# Mutating a minibinder against a MerR-type helix-turn-helix domain

The target, an HTH merR-type domain-containing protein from Pseudonocardiaceae (possibly just one domain of it): MAVKLVSSGVLARELGVTVRTVQHWVADGLIEPDARTAGGHARFDVARVRAELLADRPQARPRPGQG

The starting minibinder, 94 residues long: SETVESLARQMEAVQEELEEEPDAEALVRLIDLAFRAYDLLERQGRRFSEADRRRLRRHARRFLRIAAFFAGGDERTRRLAYYFAAIARRILRQ

The site on the target included the helical residues Arg20, Thr21, His24, Trp25, Asp28, Arg50, Glu52, Leu53 and Leu54, along with loop residues such as Val17, Thr18 and Leu30. The binder faced it with its helices 2 and 4.

Prediction, not measurement, supplied every structure and outcome here. A script chose the mutations, and each candidate was built on and compared with the parent sequence, meaning the best design up to that point.

## 1. Ala24Ile

The predicted change in binding for Ala24Ile was a large decrease. Binder Ala24, in helix 2, rested against target Leu54, and isoleucine did too, but binder Leu80 lost its contact with target Leu53. A bulkier, branched side chain may have propped the surfaces apart. The parent kept alanine.

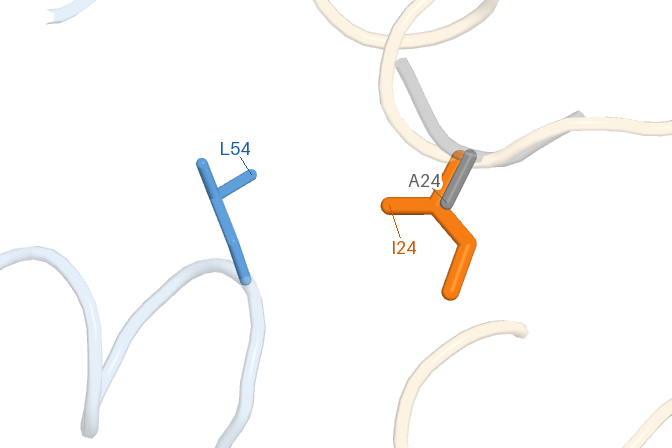
Ala24Ile beside target Leu54, with the old binder laid onto the new pose (old side chain gray, new one orange, target residues blue). In every panel, a dashed line is a polar contact in that particular model; the text goes by what most predictions agree on, which may be fewer bonds.

## 2. Gln44Glu + Gly73Arg

Gln44Glu + Gly73Arg yielded a binder predicted to grip the target more firmly than the parent did. Position 44, in helix 2, had no steady target contact before or after, and the new Arg73, in helix 3, only grazed target Pro58 where glycine had made no lasting contact.

Elsewhere, binder Arg76 settled against target Asp56, and binder Arg90 formed a salt bridge with target Asp28. The benefit may therefore have been indirect, and neither mutation could be credited alone. Both went into the new parent sequence.

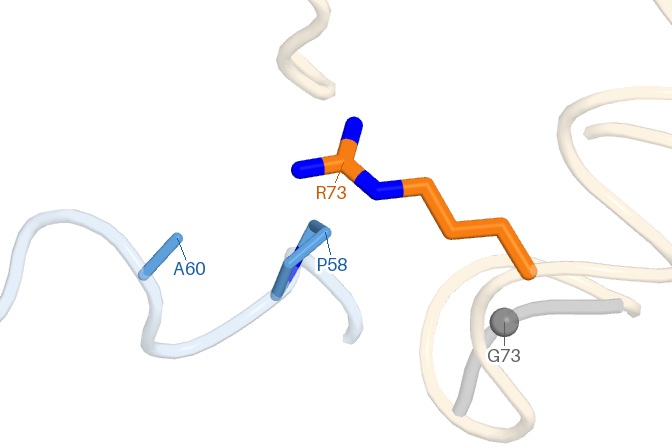
Gly73Arg with target Pro58 and Ala60, the old binder laid onto the new pose.

## 3. Arg90Lys

Compared with the parent sequence, Arg90Lys produced much looser predicted binding. Lysine preserved the positive charge at this helix 4 position but lost the salt bridge to target Asp28, and added packing between binder Asp39 and target Arg20 did not compensate. Arginine reaches farther and can meet a carboxylate edge-on with its flat guanidinium group, which probably explains why charge alone fell short. Arg90 stayed.

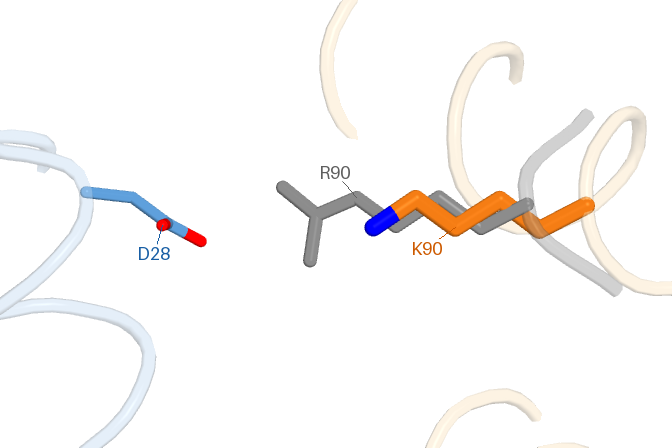
Arg90Lys with target Asp28.

## 4. Arg90Pro

With Arg90Pro, modelled binding deteriorated sharply relative to the parent. The salt bridge to target Asp28 disappeared and the pose shifted. Binder Asp39 gained packing against target Arg20 but lost a hydrogen bond to target His24, while binder Arg76 left target Asp56. Proline has no charge and no backbone NH, so it may have disturbed helix 4 as well as removing the ion pair. It was discarded.

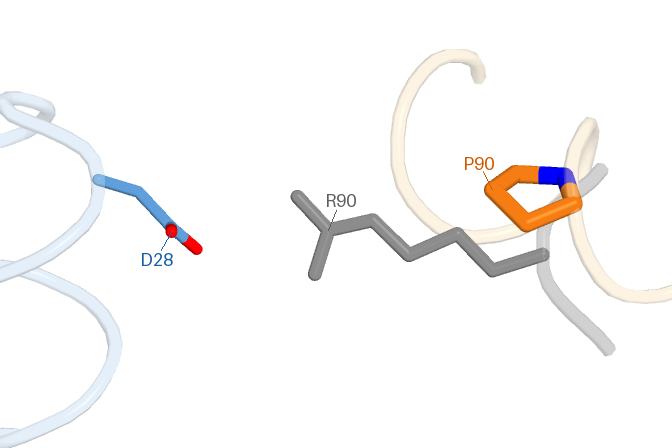
Arg90Pro with target Asp28.

## 5. Arg36Glu + Asp39Glu

Computationally, the binder carrying Arg36Glu + Asp39Glu bound far less favorably than the parent. Both positions lie in helix 2. Arg36 had leaned on target Thr18, whereas Glu36 found no steady partner. Glu39 kept aspartate's salt bridge to target Arg20 and hydrogen bond to target His24, and added packing against that arginine.

However, binder Arg43 now sat near the like-charged target Arg20, and binder Asp32 lost its packing against target Thr21. This end of the interface probably fitted less well, though the two mutations could not be separated. Neither was kept.

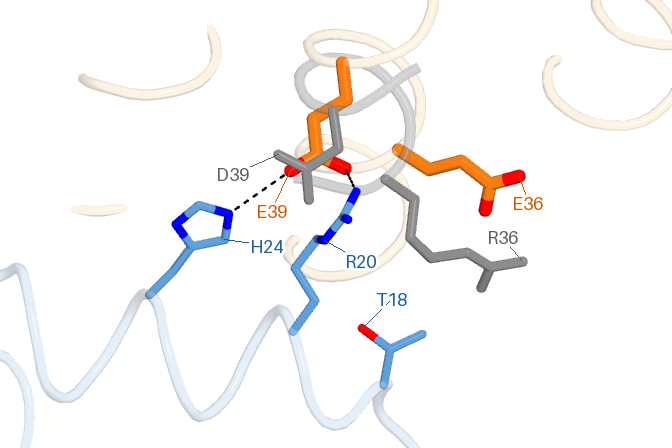
Arg36Glu + Asp39Glu with target Thr18, Arg20 and His24.

## 6. Glu25Gln

The predicted change in binding for Glu25Gln was essentially none. Binder Glu25, in helix 2, had formed a salt bridge with target Arg50 and lain against target Leu54. Neutral glutamine gave up the bridge and only brushed the leucine.

The pose shifted, and binder Arg79 traded its packing against target Leu30 for a hydrogen bond to the backbone of target Glu52. Either the bridge contributed little or the rearrangement made up for it. The parent stayed as it was.

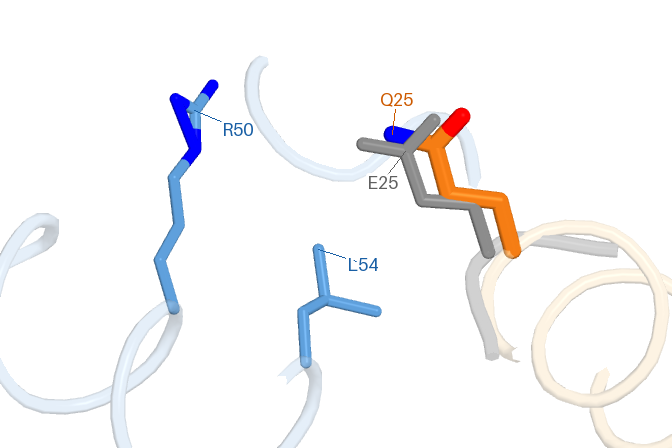
Glu25Gln with target Arg50 and Leu54.

## 7. Glu25Asp

Glu25Asp yielded a binder predicted to hold the target less firmly than the parent did. Aspartate, one methylene shorter, missed target Arg50 and hardly reached target Leu54, and binder Ala24 also lost its packing against that leucine. Since glutamine had shed the same salt bridge without a penalty, length seemed to matter more than charge here. Glu25 was retained.

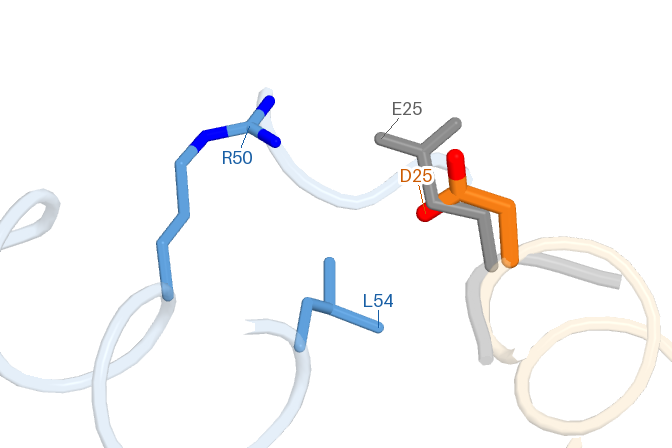
Glu25Asp with target Arg50 and Leu54.

## 8. Arg76Leu + Tyr83Leu

Against the parent sequence, Arg76Leu + Tyr83Leu produced far looser predicted binding, and the binder could not be placed with confidence. In the parent's helix 4, Arg76 lay against target Asp56, while Tyr83 nestled among target Trp25, Asp28 and Leu30 and hydrogen-bonded to the aspartate. Leucine offers neither a broad ring nor a hydroxyl, making position 83 a plausible cause, although the pair did not isolate it. Both mutations were dropped.

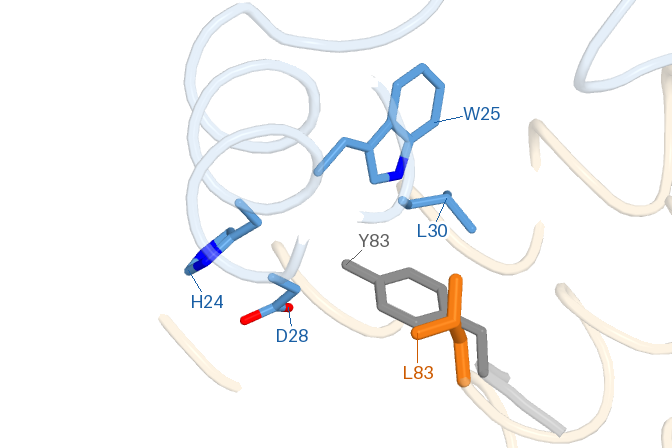
Tyr83Leu with target His24, Trp25, Asp28 and Leu30, the variant laid onto the earlier design's pose.

## 9. Phe35Ile

With Phe35Ile, modelled binding improved relative to the parent. Isoleucine at this helix 2 position touched target Thr21 and His24, just as phenylalanine had. The difference appeared nearby, where binder Tyr38 and Asp39 both gained packing against target His24. Removing the large ring probably let the helix close around the histidine while keeping a hydrophobic contact. Ile35 joined the parent sequence.

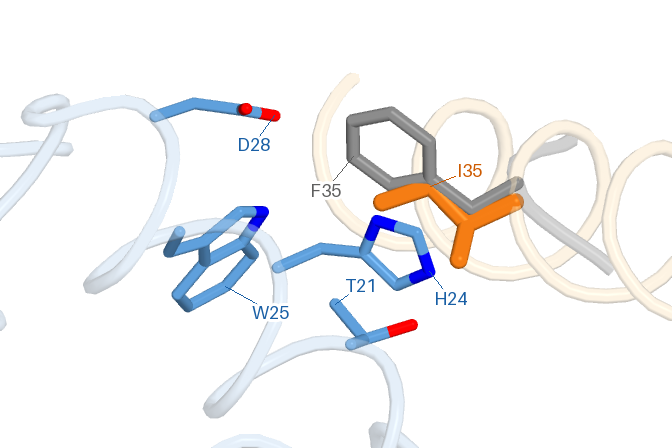
Phe35Ile with target Thr21, His24, Trp25 and Asp28.

## 10. Tyr83His

Computationally, the binder carrying Tyr83His bound much less favorably than the parent. The contacts did not explain this. Histidine kept tyrosine's packing against target Trp25, Asp28 and Leu30 and its hydrogen bond to the aspartate, and added one to the tryptophan. Binder Val28 even reached target Leu54. Perhaps the smaller, more polar ring covered this largely hydrophobic patch less well. Tyr83 stayed.

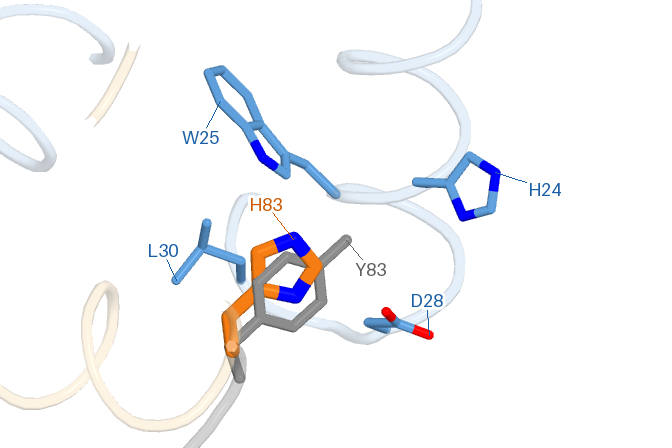
Tyr83His with target His24, Trp25, Asp28 and Leu30.

## 11. Asp39Leu + Arg79Pro

The predicted change in binding for Asp39Leu + Arg79Pro was a large decrease, with no reliable binding geometry. Binder Asp39 had paired with target Arg20 and both hydrogen-bonded to and rested against target His24. Binder Arg79 had lain along target Leu30, hydrogen-bonded to its backbone and formed a salt bridge with target Glu52.

Neither replacement could supply those polar interactions, and proline may also have bent helix 4. Either mutation could have been responsible, and neither was carried forward.

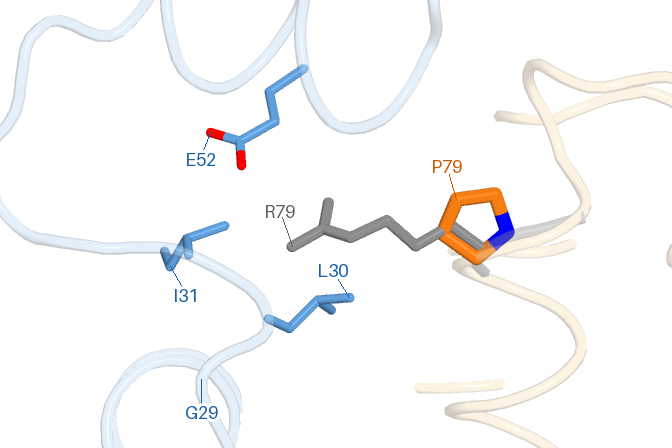
Arg79Pro with target Gly29, Leu30, Ile31 and Glu52, the variant laid onto the earlier design's pose.

## 12. Ile35Ala

Ile35Ala yielded a binder predicted to grip the target far less firmly than the parent did, and its position on the target became uncertain. Isoleucine had filled the space against target Thr21 and His24, which a lone methyl group probably could not do. Trimming this side chain evidently had a limit, and Ile35 remained.

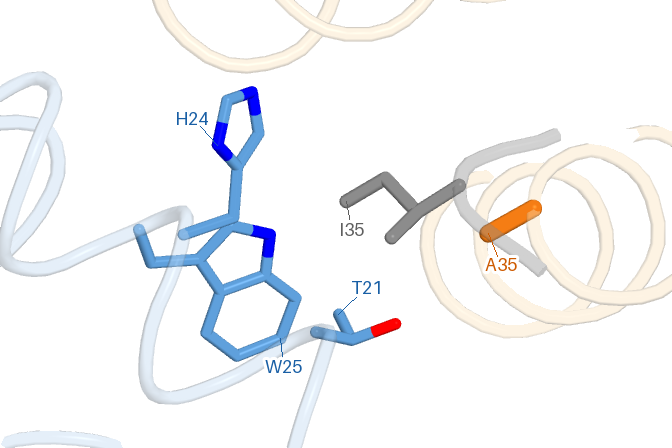
Ile35Ala with target Thr21, His24 and Trp25.

## 13. Asp32Leu + Arg90Leu

Relative to the parent, Asp32Leu + Arg90Leu produced much looser predicted binding and no trustworthy pose. Binder Asp32, in helix 2, had sat against target Val17 and Thr21, hydrogen-bonding to Thr18, Thr21 and the Thr18 backbone. Leucine cannot accept those bonds, nor can it replace the salt bridge from binder Arg90 to target Asp28.

Other replacements of Arg90 had already been costly on their own, so this candidate did not establish how much Asp32 mattered. Both original residues stayed.

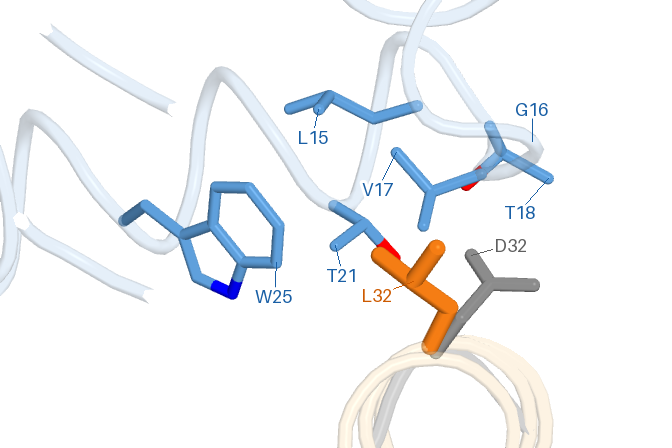
Asp32Leu with target Val17, Thr18, Thr21 and their neighbors, the variant laid onto the earlier design's pose.

## 14. Ala24Met + Ile35Val

With Ala24Met + Ile35Val, modelled binding deteriorated relative to the parent. Methionine pressed against target Leu54, which alanine by now only skimmed. Valine still met target Thr21 and His24, and binder Leu80 gained contact with target Leu30.

These contacts offered no clear reason for the decline. Extra bulk at binder position 24 or too little at 35 would each fit the earlier candidates. The pair was dropped.

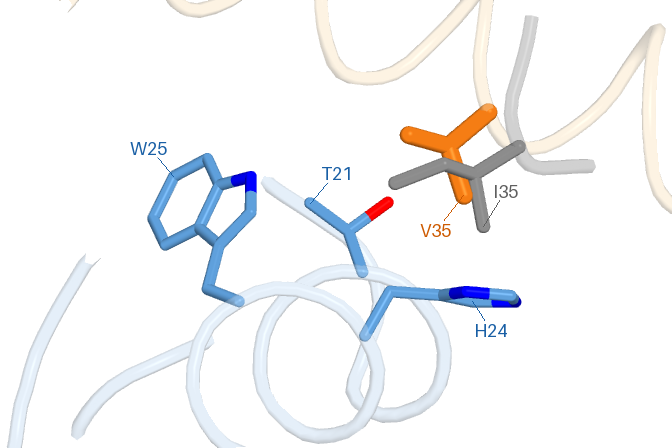
Ile35Val with target Thr21, His24 and Trp25.

## 15. Arg79Val

Computationally, the binder carrying Arg79Val bound less favorably than the parent. Valine made only glancing contact with target Leu30, giving up arginine's close packing, its hydrogen bond to that residue's backbone and its salt bridge to target Glu52. The spot appeared to suit a long side chain with a nonpolar stem and a charged tip. Arg79 was kept.

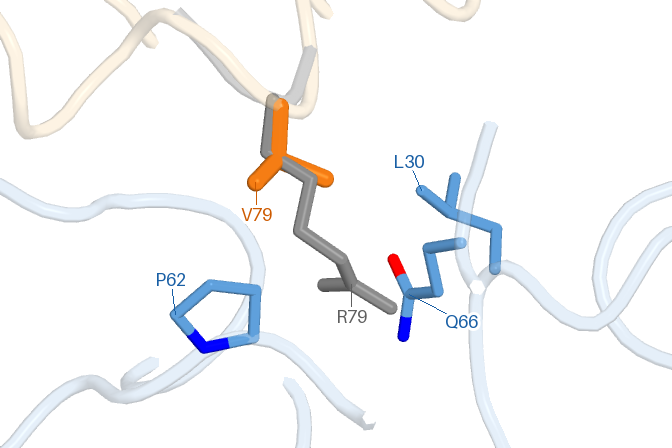
Arg79Val with target Leu30, Pro62 and Gln66, the old binder laid onto the new pose.

## 16. Tyr83Gly

The predicted change in binding for Tyr83Gly was a large decrease, and no dependable placement emerged. Glycine removed the ring that had covered target Trp25 and Leu30, along with the hydroxyl that had bonded to target Asp28. It also tends to loosen helices. Taken with the histidine result, this suggested that the patch needed tyrosine's full size. The parent was unchanged.

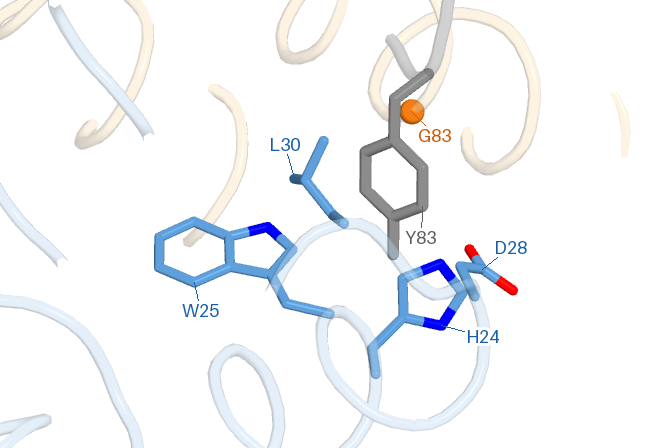
Tyr83Gly with target His24, Trp25, Asp28 and Leu30.

## 17. Ile31Tyr

Ile31Tyr yielded a binder predicted to hold the target much less firmly than the parent did. Binder Ile31, in helix 2, had only grazed target Trp25, whereas tyrosine lay against both target Trp25 and Leu30.

Binder Tyr83 lost its packing against that tryptophan, though it gained a hydrogen bond to the backbone of target Asp28. Binder Glu25 also lost its bridge to target Arg50, and binder Asp39 its packing against target His24. The new ring seemed to compete for space already well used, and it was not kept.

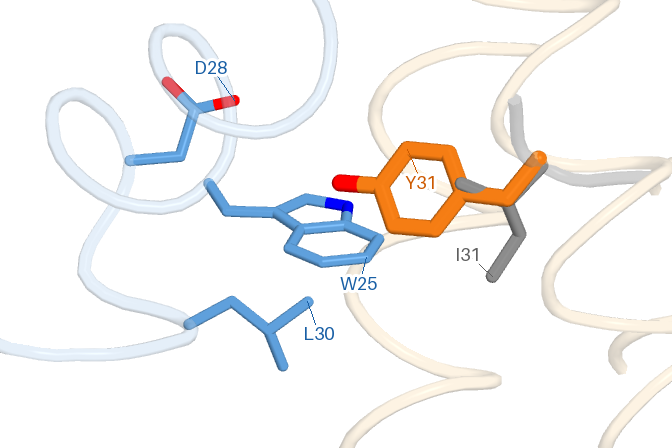
Ile31Tyr with target Trp25, Asp28 and Leu30.

## 18. Ile35Leu

Compared with the parent sequence, Ile35Leu produced roughly equivalent predicted binding. Leucine preserved the contacts with target Thr21 and His24, although binder Tyr38 slipped off the histidine. The two isomers have nearly the same volume, suggesting that size mattered more than branching here and that the Tyr38 contact was dispensable. The parent kept Ile35.

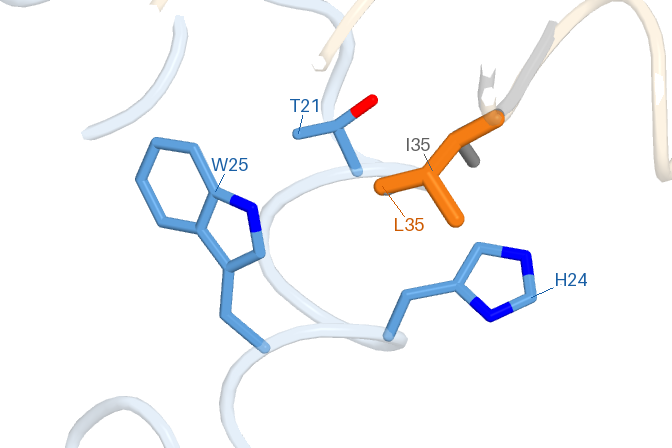
Ile35Leu with target Thr21, His24 and Trp25.

## The resulting design

The best design was candidate 9, carrying Phe35Ile + Gln44Glu + Gly73Arg. It was predicted to bind far better than the starting binder, with a confidently modelled interface.

Its sequence: SETVESLARQMEAVQEELEEEPDAEALVRLIDLAIRAYDLLEREGRRFSEADRRRLRRHARRFLRIAAFFAGRDERTRRLAYYFAAIARRILRQ

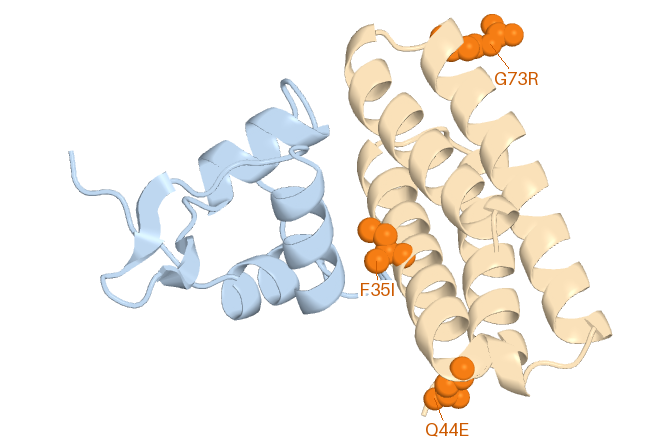
The whole final complex, with the target pale blue, the binder pale orange and the side chains that differ from the start as orange spheres.

## What this target wants from a binder

On binder helix 4, the predictions favored tyrosine at 83, covering target Trp25 and Leu30 and hydrogen-bonding to target Asp28. They also favored arginine at 90 to reach that aspartate, and arginine at 79 to span target Leu30 and Glu52.

On helix 2, they favored a medium aliphatic residue at 35, isoleucine or leucine, against target Thr21 and His24. Position 25 did equally well with glutamate or glutamine. Binder Asp32 and Asp39 supplied the polar contacts around target Thr18, Arg20, Thr21 and His24. They are sensible to retain, along with binder Arg36 and Arg76, although these four were only changed in pairs. Likewise, binder Glu44 and Arg73 were favored only as a pair.

The predictions argued against added bulk at binder positions 24 and 31, shorter side chains at 25, 79, 83 and 90, alanine at 35, and proline in helix 4. Keeping a charge or adding a contact was not enough when a side chain lacked the reach or crowded its neighbors.